The binder covers a surface of SsgB, a sporulation-specific cell division protein from Streptomycetaceae, that combines a hydrophobic helix face with a neighbouring patch of strands and loops. Acidic side chains border both.

Target sequence: MKRREPERVPVQRSSSASCAVALLVEVVGDPRHRAPVPACLSYDISDPYAVVLDIHAGGEAPVTWLFARDLLLTGIHRPSGHGNVAVVPGAGPCAGHVFISLRGADAAAVLRASAADVRFFLQQTEVVVPAGAEEERLDIDALVRGILGS

Starting binder, a 94-residue minibinder: MSRRRRRRFRRRLERALREMEELIAEYAARGQVPPAVRRIFRMYKNAIDRVPDEYIEKLAREFIEELSEAFRPYGPSPLFDQLLELLEEVLEEA

Structure prediction before any mutation:
């Protein structure tokens, strides 16, 4: 007797220049968002130090946050960041999760996400630009041409 | 004559870049550097060696403009104020 595991088709978009992963996040402590909401983490070679987090909390447009990739790379293992953005791995009953604290001029949120989803996203970003190799992807020639061409 | 003055501009910008790098590293240790600021700094630091002396002033002015754009979403920033001061000192002795 054979048991067949269901096939999983990952929801992702990836290329040599960018990647994006759809995921669900919980907005911690917000009575308007008791259930997890759709979100998207994205990364682009044009800004190799940054990640973008779009949160679809029911408005006309997503709420967009931009922060350092290094905060996620560290934050899935140990607390990372201070002030406006912090990433902390979950412990005890929250093992397998990561918490992202975001503070801006008009908004603040604490998000809970699957550590596996965040790790998968970060693996995709490493394919686009390995951590530590960000400087190699900067288009210095374009900047120089702009300075000299004027 | 004019060539000597242009070389002095380059050396002053180079000194400012070293001070800016130390300052950015200090704030980065606290997680307080926007990722675009790291990108912009690395671009301009690498560009200085590829730009002739007579274009160094233009490079510095463009650097200020890009830093200003990068900090705008964050509101007032002590890091930006300090970086701007260093670059404006290079330009003021022009």
């Amino acid at each position: 007797m054979k048991r067949r595991e269901p096939e999983r088709v990952p929801v992702q978009r990836s290329s040599s220049a960018s990647c994006a992963v759809a995921l669900l996040v919980e907005v911690v402590g917000d009575p308007r968002h008791r259930a997890p909401v759709p979100a998207c983490l994205s990364y682009d070679i044009s800004d190799p130090y940054a990640v973008v987090l779009d949160i679809h909390a029911g408005g006309e447009a997503p709420v967009t946050w931009l922060f350092a990739r290094d905060l996620l790379l560290t934050g899935i293992h140990r607390p990372s960041g201070h002030g406006n953005v912090a990433v902390v791995p979950g412990a005890g009953p929250c093992a397998g999760h990561v918490f992202i604290s975001l503070r801006g001029a008009d908004a603040a949120a604490v998000l809970r996400a699957s550590a596996a989803d965040v790790r998968f996203f970060l693996q995709q970003t490493e394919v686009v630009v390995p951590a530590g190799a960000e400087e190699e992807r900067l288009d210095i020639d374009a900047l120089v041409r702009g300075i000299l061409g004027s | 004559m004019s060539r000597r003055r242009r070389r002095r501009f380059r050396r002053r910008l180079e000194r400012a870049l070293r001070e800016m790098e130390e300052l950015i590293a200090e704030y980065a240790a606290r997680g307080q550097v926007p990722p675009a600021v790291r990108r912009i700094f690395r671009m301009y630091k690498n560009a200085i060696d590829r730009v002739p002396d007579e274009y160094i002033e233009k490079l510095a002015r463009e650097f200020i403009e890009e830093l200003s754009e990068a900090f705008r979403p964050y509101g007032p920033s002590p890091l930006f104020d300090q970086l701007l001061e260093l670059l404006e000192e290079v330009l003021e002795e022009a």

The binder's second helix spans this surface. Its Pro35 rests against the target's Tyr49, Ala50, Leu66, Phe67 and Ala68, and its Met43 against Leu138, Ile140 and Leu143. The binder's Arg38, Arg39 and Arg50 form salt bridges with the target's Asp70, Asp47 and Asp141, respectively, while its third helix lies over the target's Ile147 and Leu148. All structures and changes in binding here come from computation, not experiment. Mutations are always in the binder, and each candidate is built from and compared with the best design so far.

The first candidate combines Met43Gln, Asn46Leu and Glu62Leu and is predicted to be harmful. Gln43 keeps the target's Leu138 and Ile140 but loses Leu143, and its polar amide may suit that greasy patch poorly. Leu46 touches the target's Glu135 without the former hydrogen bond, while Leu62 still meets Ile147.

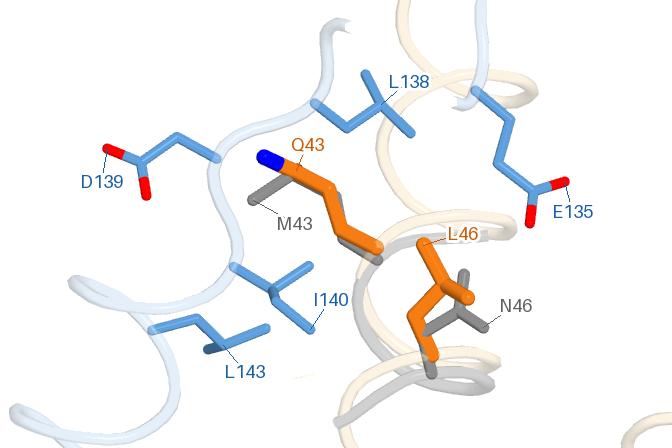
Met43Gln and Asn46Leu near the target's Glu135, Leu138, Ile140 and Leu143, with old side chains gray, new ones orange and target residues blue. In every panel, a dashed line is a polar contact in that particular model; the text follows the consensus of the predictions, so the two can differ.

Ile24Val with Met43Leu is expected to reduce affinity sharply. Position 24, in the first helix, has no steady target contact before or after. Leu43 trades the target's Leu143 for Asp139, the binder shifts, and its Pro35 loses Tyr49, Ala50 and Phe67. Branched leucine may fit less well than flexible methionine, though altered packing within the binder could also contribute.

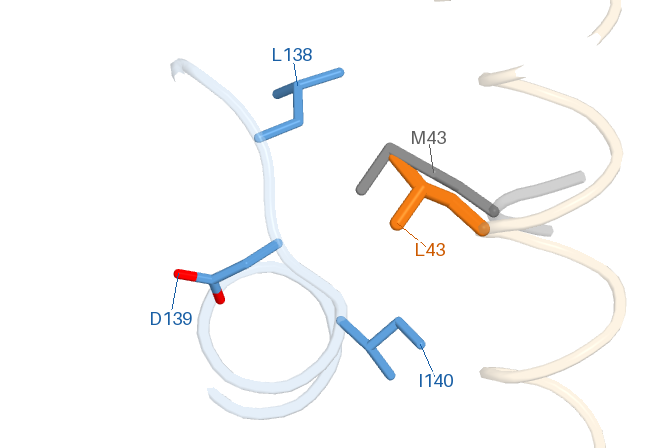
Met43Leu beside the target's Leu138, Asp139 and Ile140, with the old binder laid onto the new pose.

Next come Arg39Met, Arg50Tyr and Tyr55Thr, predicted to be very harmful. The binder cannot be placed reliably, so its new contacts are unknown. The mutations remove the charges that paired with the target's Asp47 and Asp141, along with a ring that covered Ile147 and Leu148.

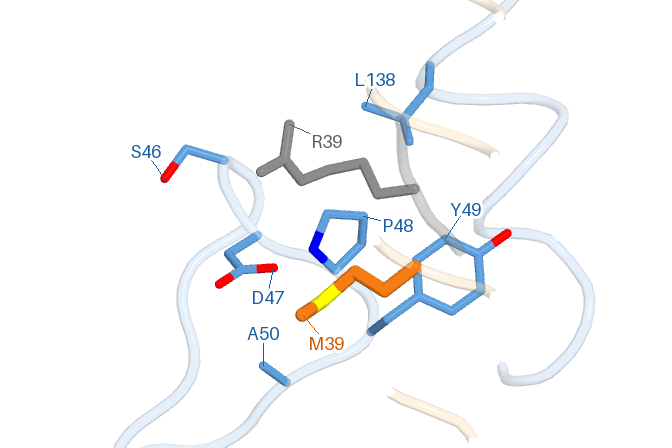
Arg39Met near the target's Asp47, Tyr49 and Leu138.

For Pro35Val, Met43Leu and Pro52Val, a large drop in affinity is expected. No dependable binding arrangement emerges. All three original residues made hydrophobic contacts, Pro52 with the target's Leu148. The replacements are also nonpolar, suggesting that shape or proline's backbone rigidity matters.

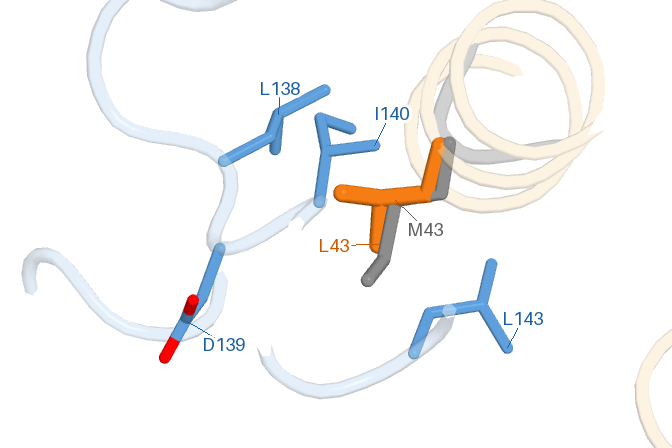
Met43Leu near the target's Leu138, Ile140 and Leu143, with the candidate laid onto the earlier pose.

The set Arg30Met, Arg39Lys and Arg42Asn is predicted to be strongly harmful, and leaves the binder's placement uncertain. Arg30 only grazed the target's His82, Arg39 paired with Asp47, and Arg42 lay against Glu135. Keeping a positive charge at position 39 is not enough in this combination.

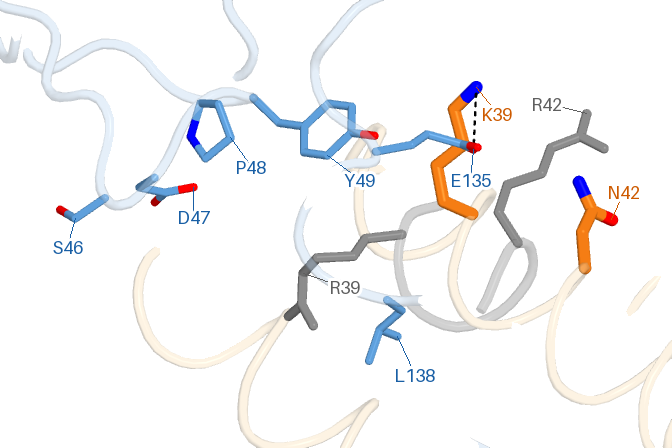
Arg39Lys and Arg42Asn near the target's Asp47, Tyr49, Glu135 and Leu138.

Together, Arg30Tyr, Arg38Ala and Arg42Leu are expected to reduce affinity. Tyr30 gains packing and a backbone hydrogen bond with the target's His82, and Leu42 contacts Tyr49 instead of Glu135. Ala38, however, gives up both the target's Tyr49 and the salt bridge to Asp70, a loss that may outweigh those gains.

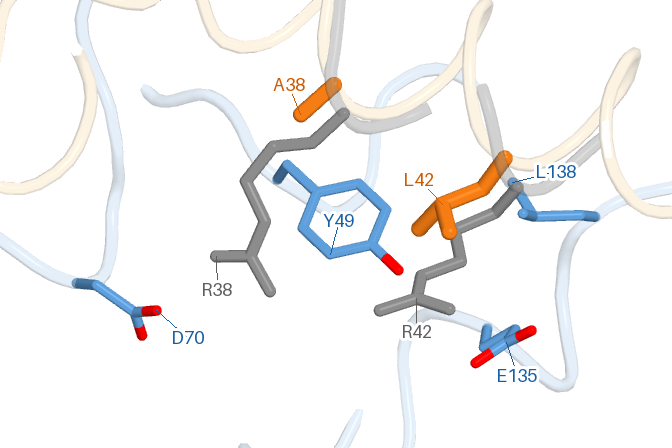
Arg42Leu and Arg38Ala with the target's Tyr49, Asp70, Glu135 and Leu138.

A candidate carrying Arg38Met, Met43Tyr and Tyr55Phe is predicted to be very harmful. Without a trustworthy model of the complex, the causes are guesses. Met38 cannot form a salt bridge with the target's Asp70, Tyr43 may crowd the patch around Ile140, and Phe55 drops a hydroxyl near Ile147 and Leu148.

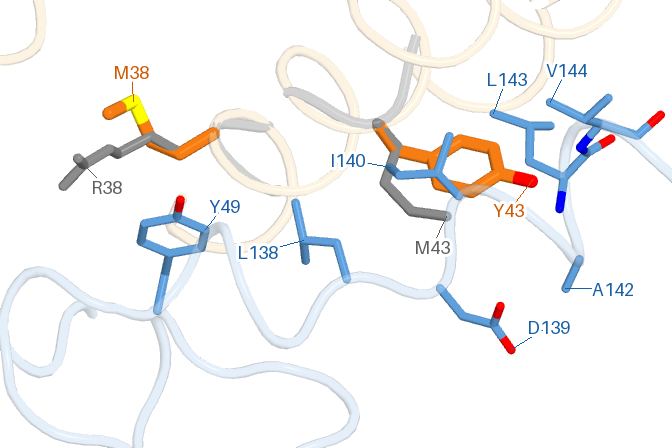
Met43Tyr and Arg38Met near the target's Tyr49, Leu138, Ile140 and Leu143, with the candidate laid onto the earlier pose.

Arg42Thr with Asn46Leu is expected to enhance affinity. Thr42 contacts the target's Leu138, whereas arginine lay against Glu135. Leu46 gives up the hydrogen bond to the target's Glu135 and stays against Ile140. Together they plausibly extend the nonpolar contact around the binder's Met43. Leu46 also appeared in the first candidate, so it guarantees no gain by itself. Both mutations are carried forward.

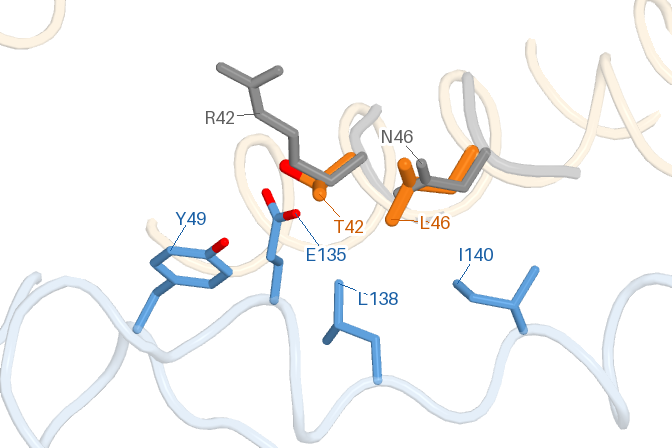
Arg42Thr and Asn46Leu with the target's Tyr49, Glu135, Leu138 and Ile140.

On this new background, Thr42Ser and Val51Tyr are predicted to be highly harmful. Ser42 leaves the target's Leu138 and hydrogen bonds to Tyr49 and Glu135. Tyr51, in the loop after the second helix, hydrogen bonds to the target's Asp141 and keeps Val144 but loses Ile147. The binder's Ala47, Arg50 and Pro52 also lose hydrophobic contacts, and the new interactions apparently do not compensate.

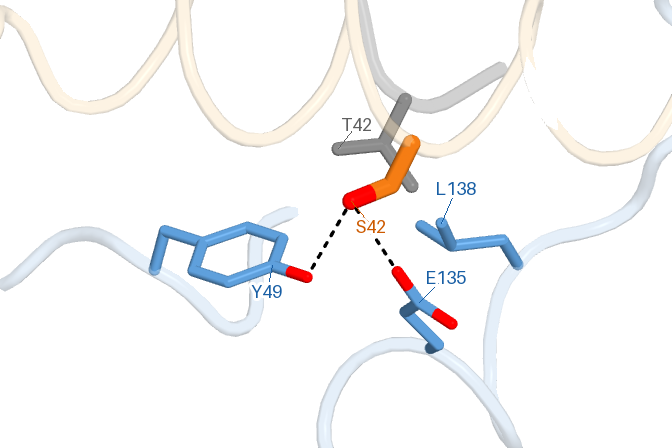
Thr42Ser with the target's Tyr49, Glu135 and Leu138.

Affinity is expected to fall steeply with Arg39Tyr and Arg50Phe. The complex has no well-defined arrangement. Aromatic rings could offer packing, but neither can replace the salt bridges to the target's Asp47 and Asp141.

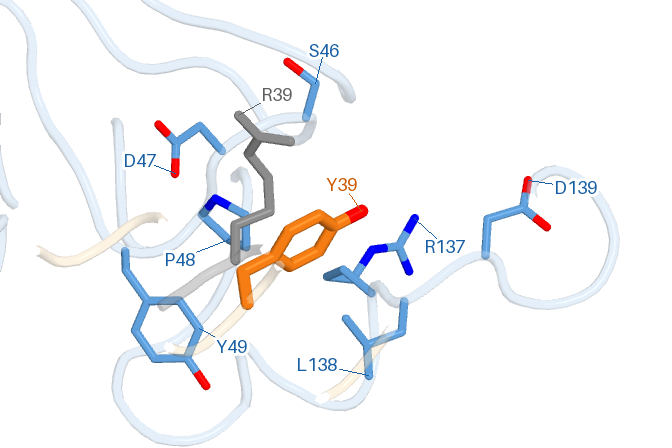
Arg39Tyr near the target's Asp47, Tyr49 and Leu138.

The combination of Glu22Arg, Gln32Glu and Glu85Asp is predicted to be helpful. Positions 22 and 85, in the first and fourth helices, make no steady target contact in either form. In the loop before the second helix, Gln32 brushed the target's His82, whereas Glu32 rests on Gly83, and the binder's Arg30 gains a backbone hydrogen bond to Gly83. Better seating of this loop may explain the gain, though no mutation is isolated. All three are kept.

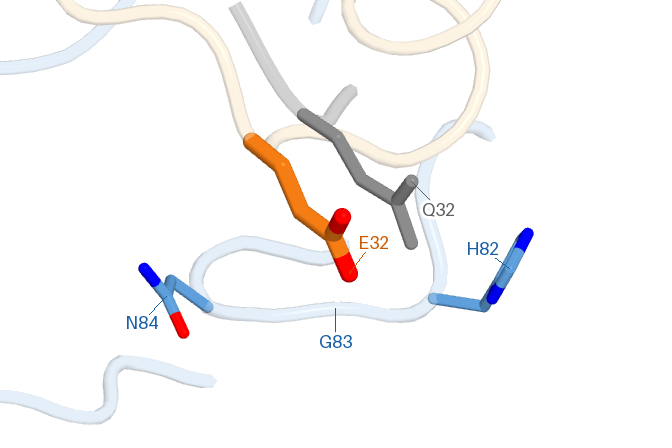
Gln32Glu beside the target's His82, Gly83 and Asn84.

Arg50Ser and Leu59Asn are expected to reduce affinity greatly, with no convincing placement of the binder. Arg50 touched the target's Ile140 and paired with Asp141, while Leu59 met Ile147. Small polar replacements probably supply neither the reach nor the nonpolar surface.

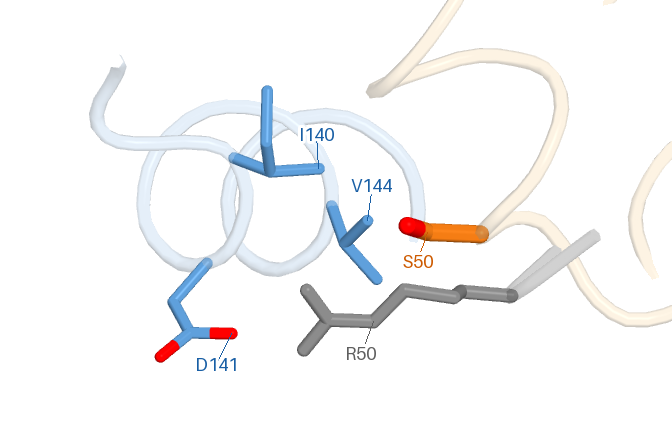
Arg50Ser near the target's Ile140, Asp141 and Val144, with the candidate laid onto the earlier pose.

With Pro35Lys and Ala47Ile, the change is predicted to be severely harmful. The new contacts cannot be established. Lysine would bring a long, charged chain to proline's seat by the target's Leu66 and Phe67, and isoleucine may be too bulky where alanine met Leu143.

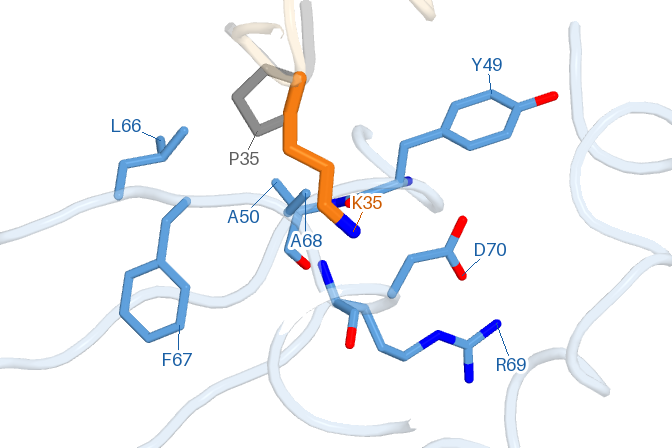
Pro35Lys near the target's Tyr49, Leu66, Phe67 and Ala68, with the candidate laid onto the earlier pose.

Pro35Val paired with Arg39His is expected to lower affinity substantially. Val35 keeps most of proline's contacts but loses the target's Leu66. His39 still touches the target's Tyr49 and Leu138, but offers Asp47 a hydrogen bond in place of a salt bridge. The binder's Arg30 also lets go of His82 and Gly83, so several losses may add up.

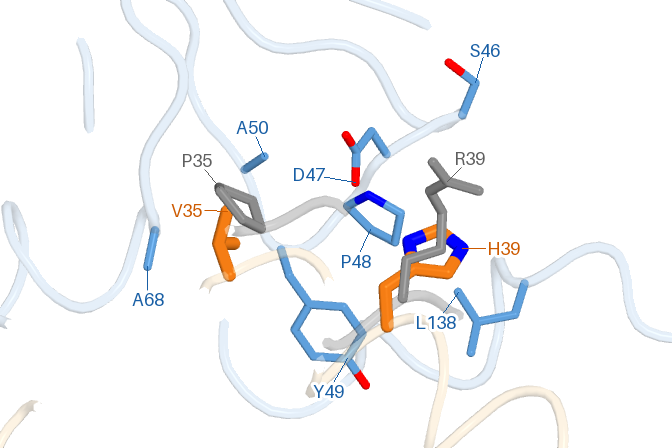
Pro35Val and Arg39His with the target's Asp47, Tyr49, Ala50, Ala68 and Leu138.

Gly31Leu, Arg39Asn and Leu46Tyr together are predicted to be very harmful. Leu31 reaches the target's Leu71, Thr74 and Ser80, where glycine made only glancing contact, and Tyr46 adds a hydrogen bond to Glu135. But the shorter, neutral Asn39 loses the salt bridge to the target's Asp47, and the binder's Arg30 again loses His82 and Gly83. These losses probably outweigh the additions.

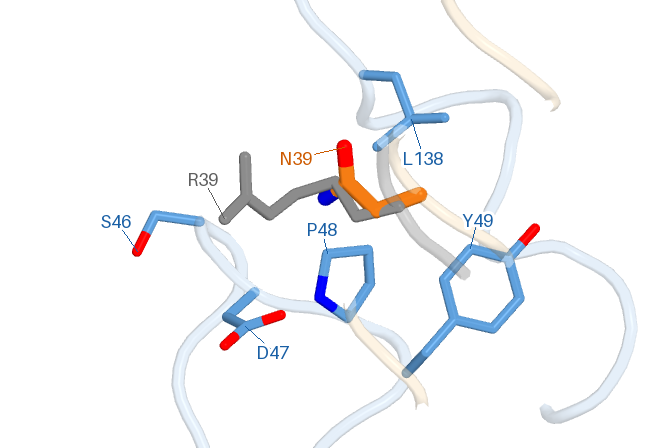
Arg39Asn near the target's Asp47, Tyr49 and Leu138.

The best design overall carries Glu22Arg, Gln32Glu, Arg42Thr, Asn46Leu and Glu85Asp. It has a confidently modelled interface and is predicted to bind better than the starting binder.

Final sequence: MSRRRRRRFRRRLERALREMERLIAEYAARGEVPPAVRRIFTMYKLAIDRVPDEYIEKLAREFIEELSEAFRPYGPSPLFDQLLDLLEEVLEEA

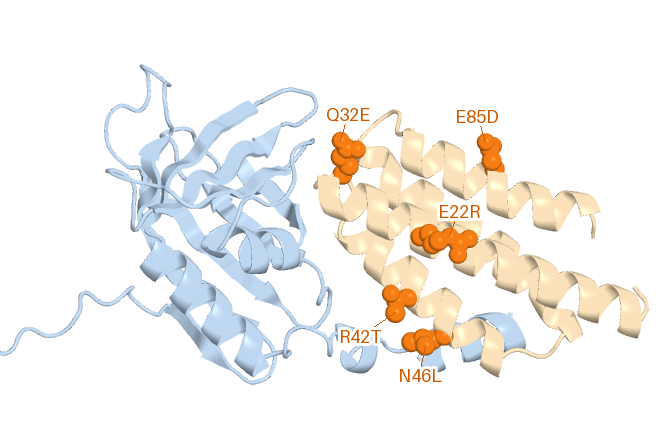
The final complex, with the target pale blue, the binder pale orange and side chains that differ from the start as orange spheres.

The predictions favor a close hydrophobic fit flanked by salt bridges, although mutations always came in groups and individual roles remain inferences. The binder's Pro35 suits the target's patch around Tyr49 and Phe67. Flexible Met43, with Thr42, Leu46 and small Ala47, covers the target's Leu138, Ile140 and Leu143, while the binder's Val51, Pro52, Tyr55 and Leu59 supply nonpolar surface for Val144, Ile147 and Leu148. Arginines are favored at binder positions 38, 39 and 50, facing the target's Asp70, Asp47 and Asp141, as is a backbone at position 30 that can hydrogen bond to His82 and Gly83. The predictions argue against replacing those three arginines, Pro35 or Met43, even with similar residues, and against trading hydrophobic packing for extra hydrogen bonds.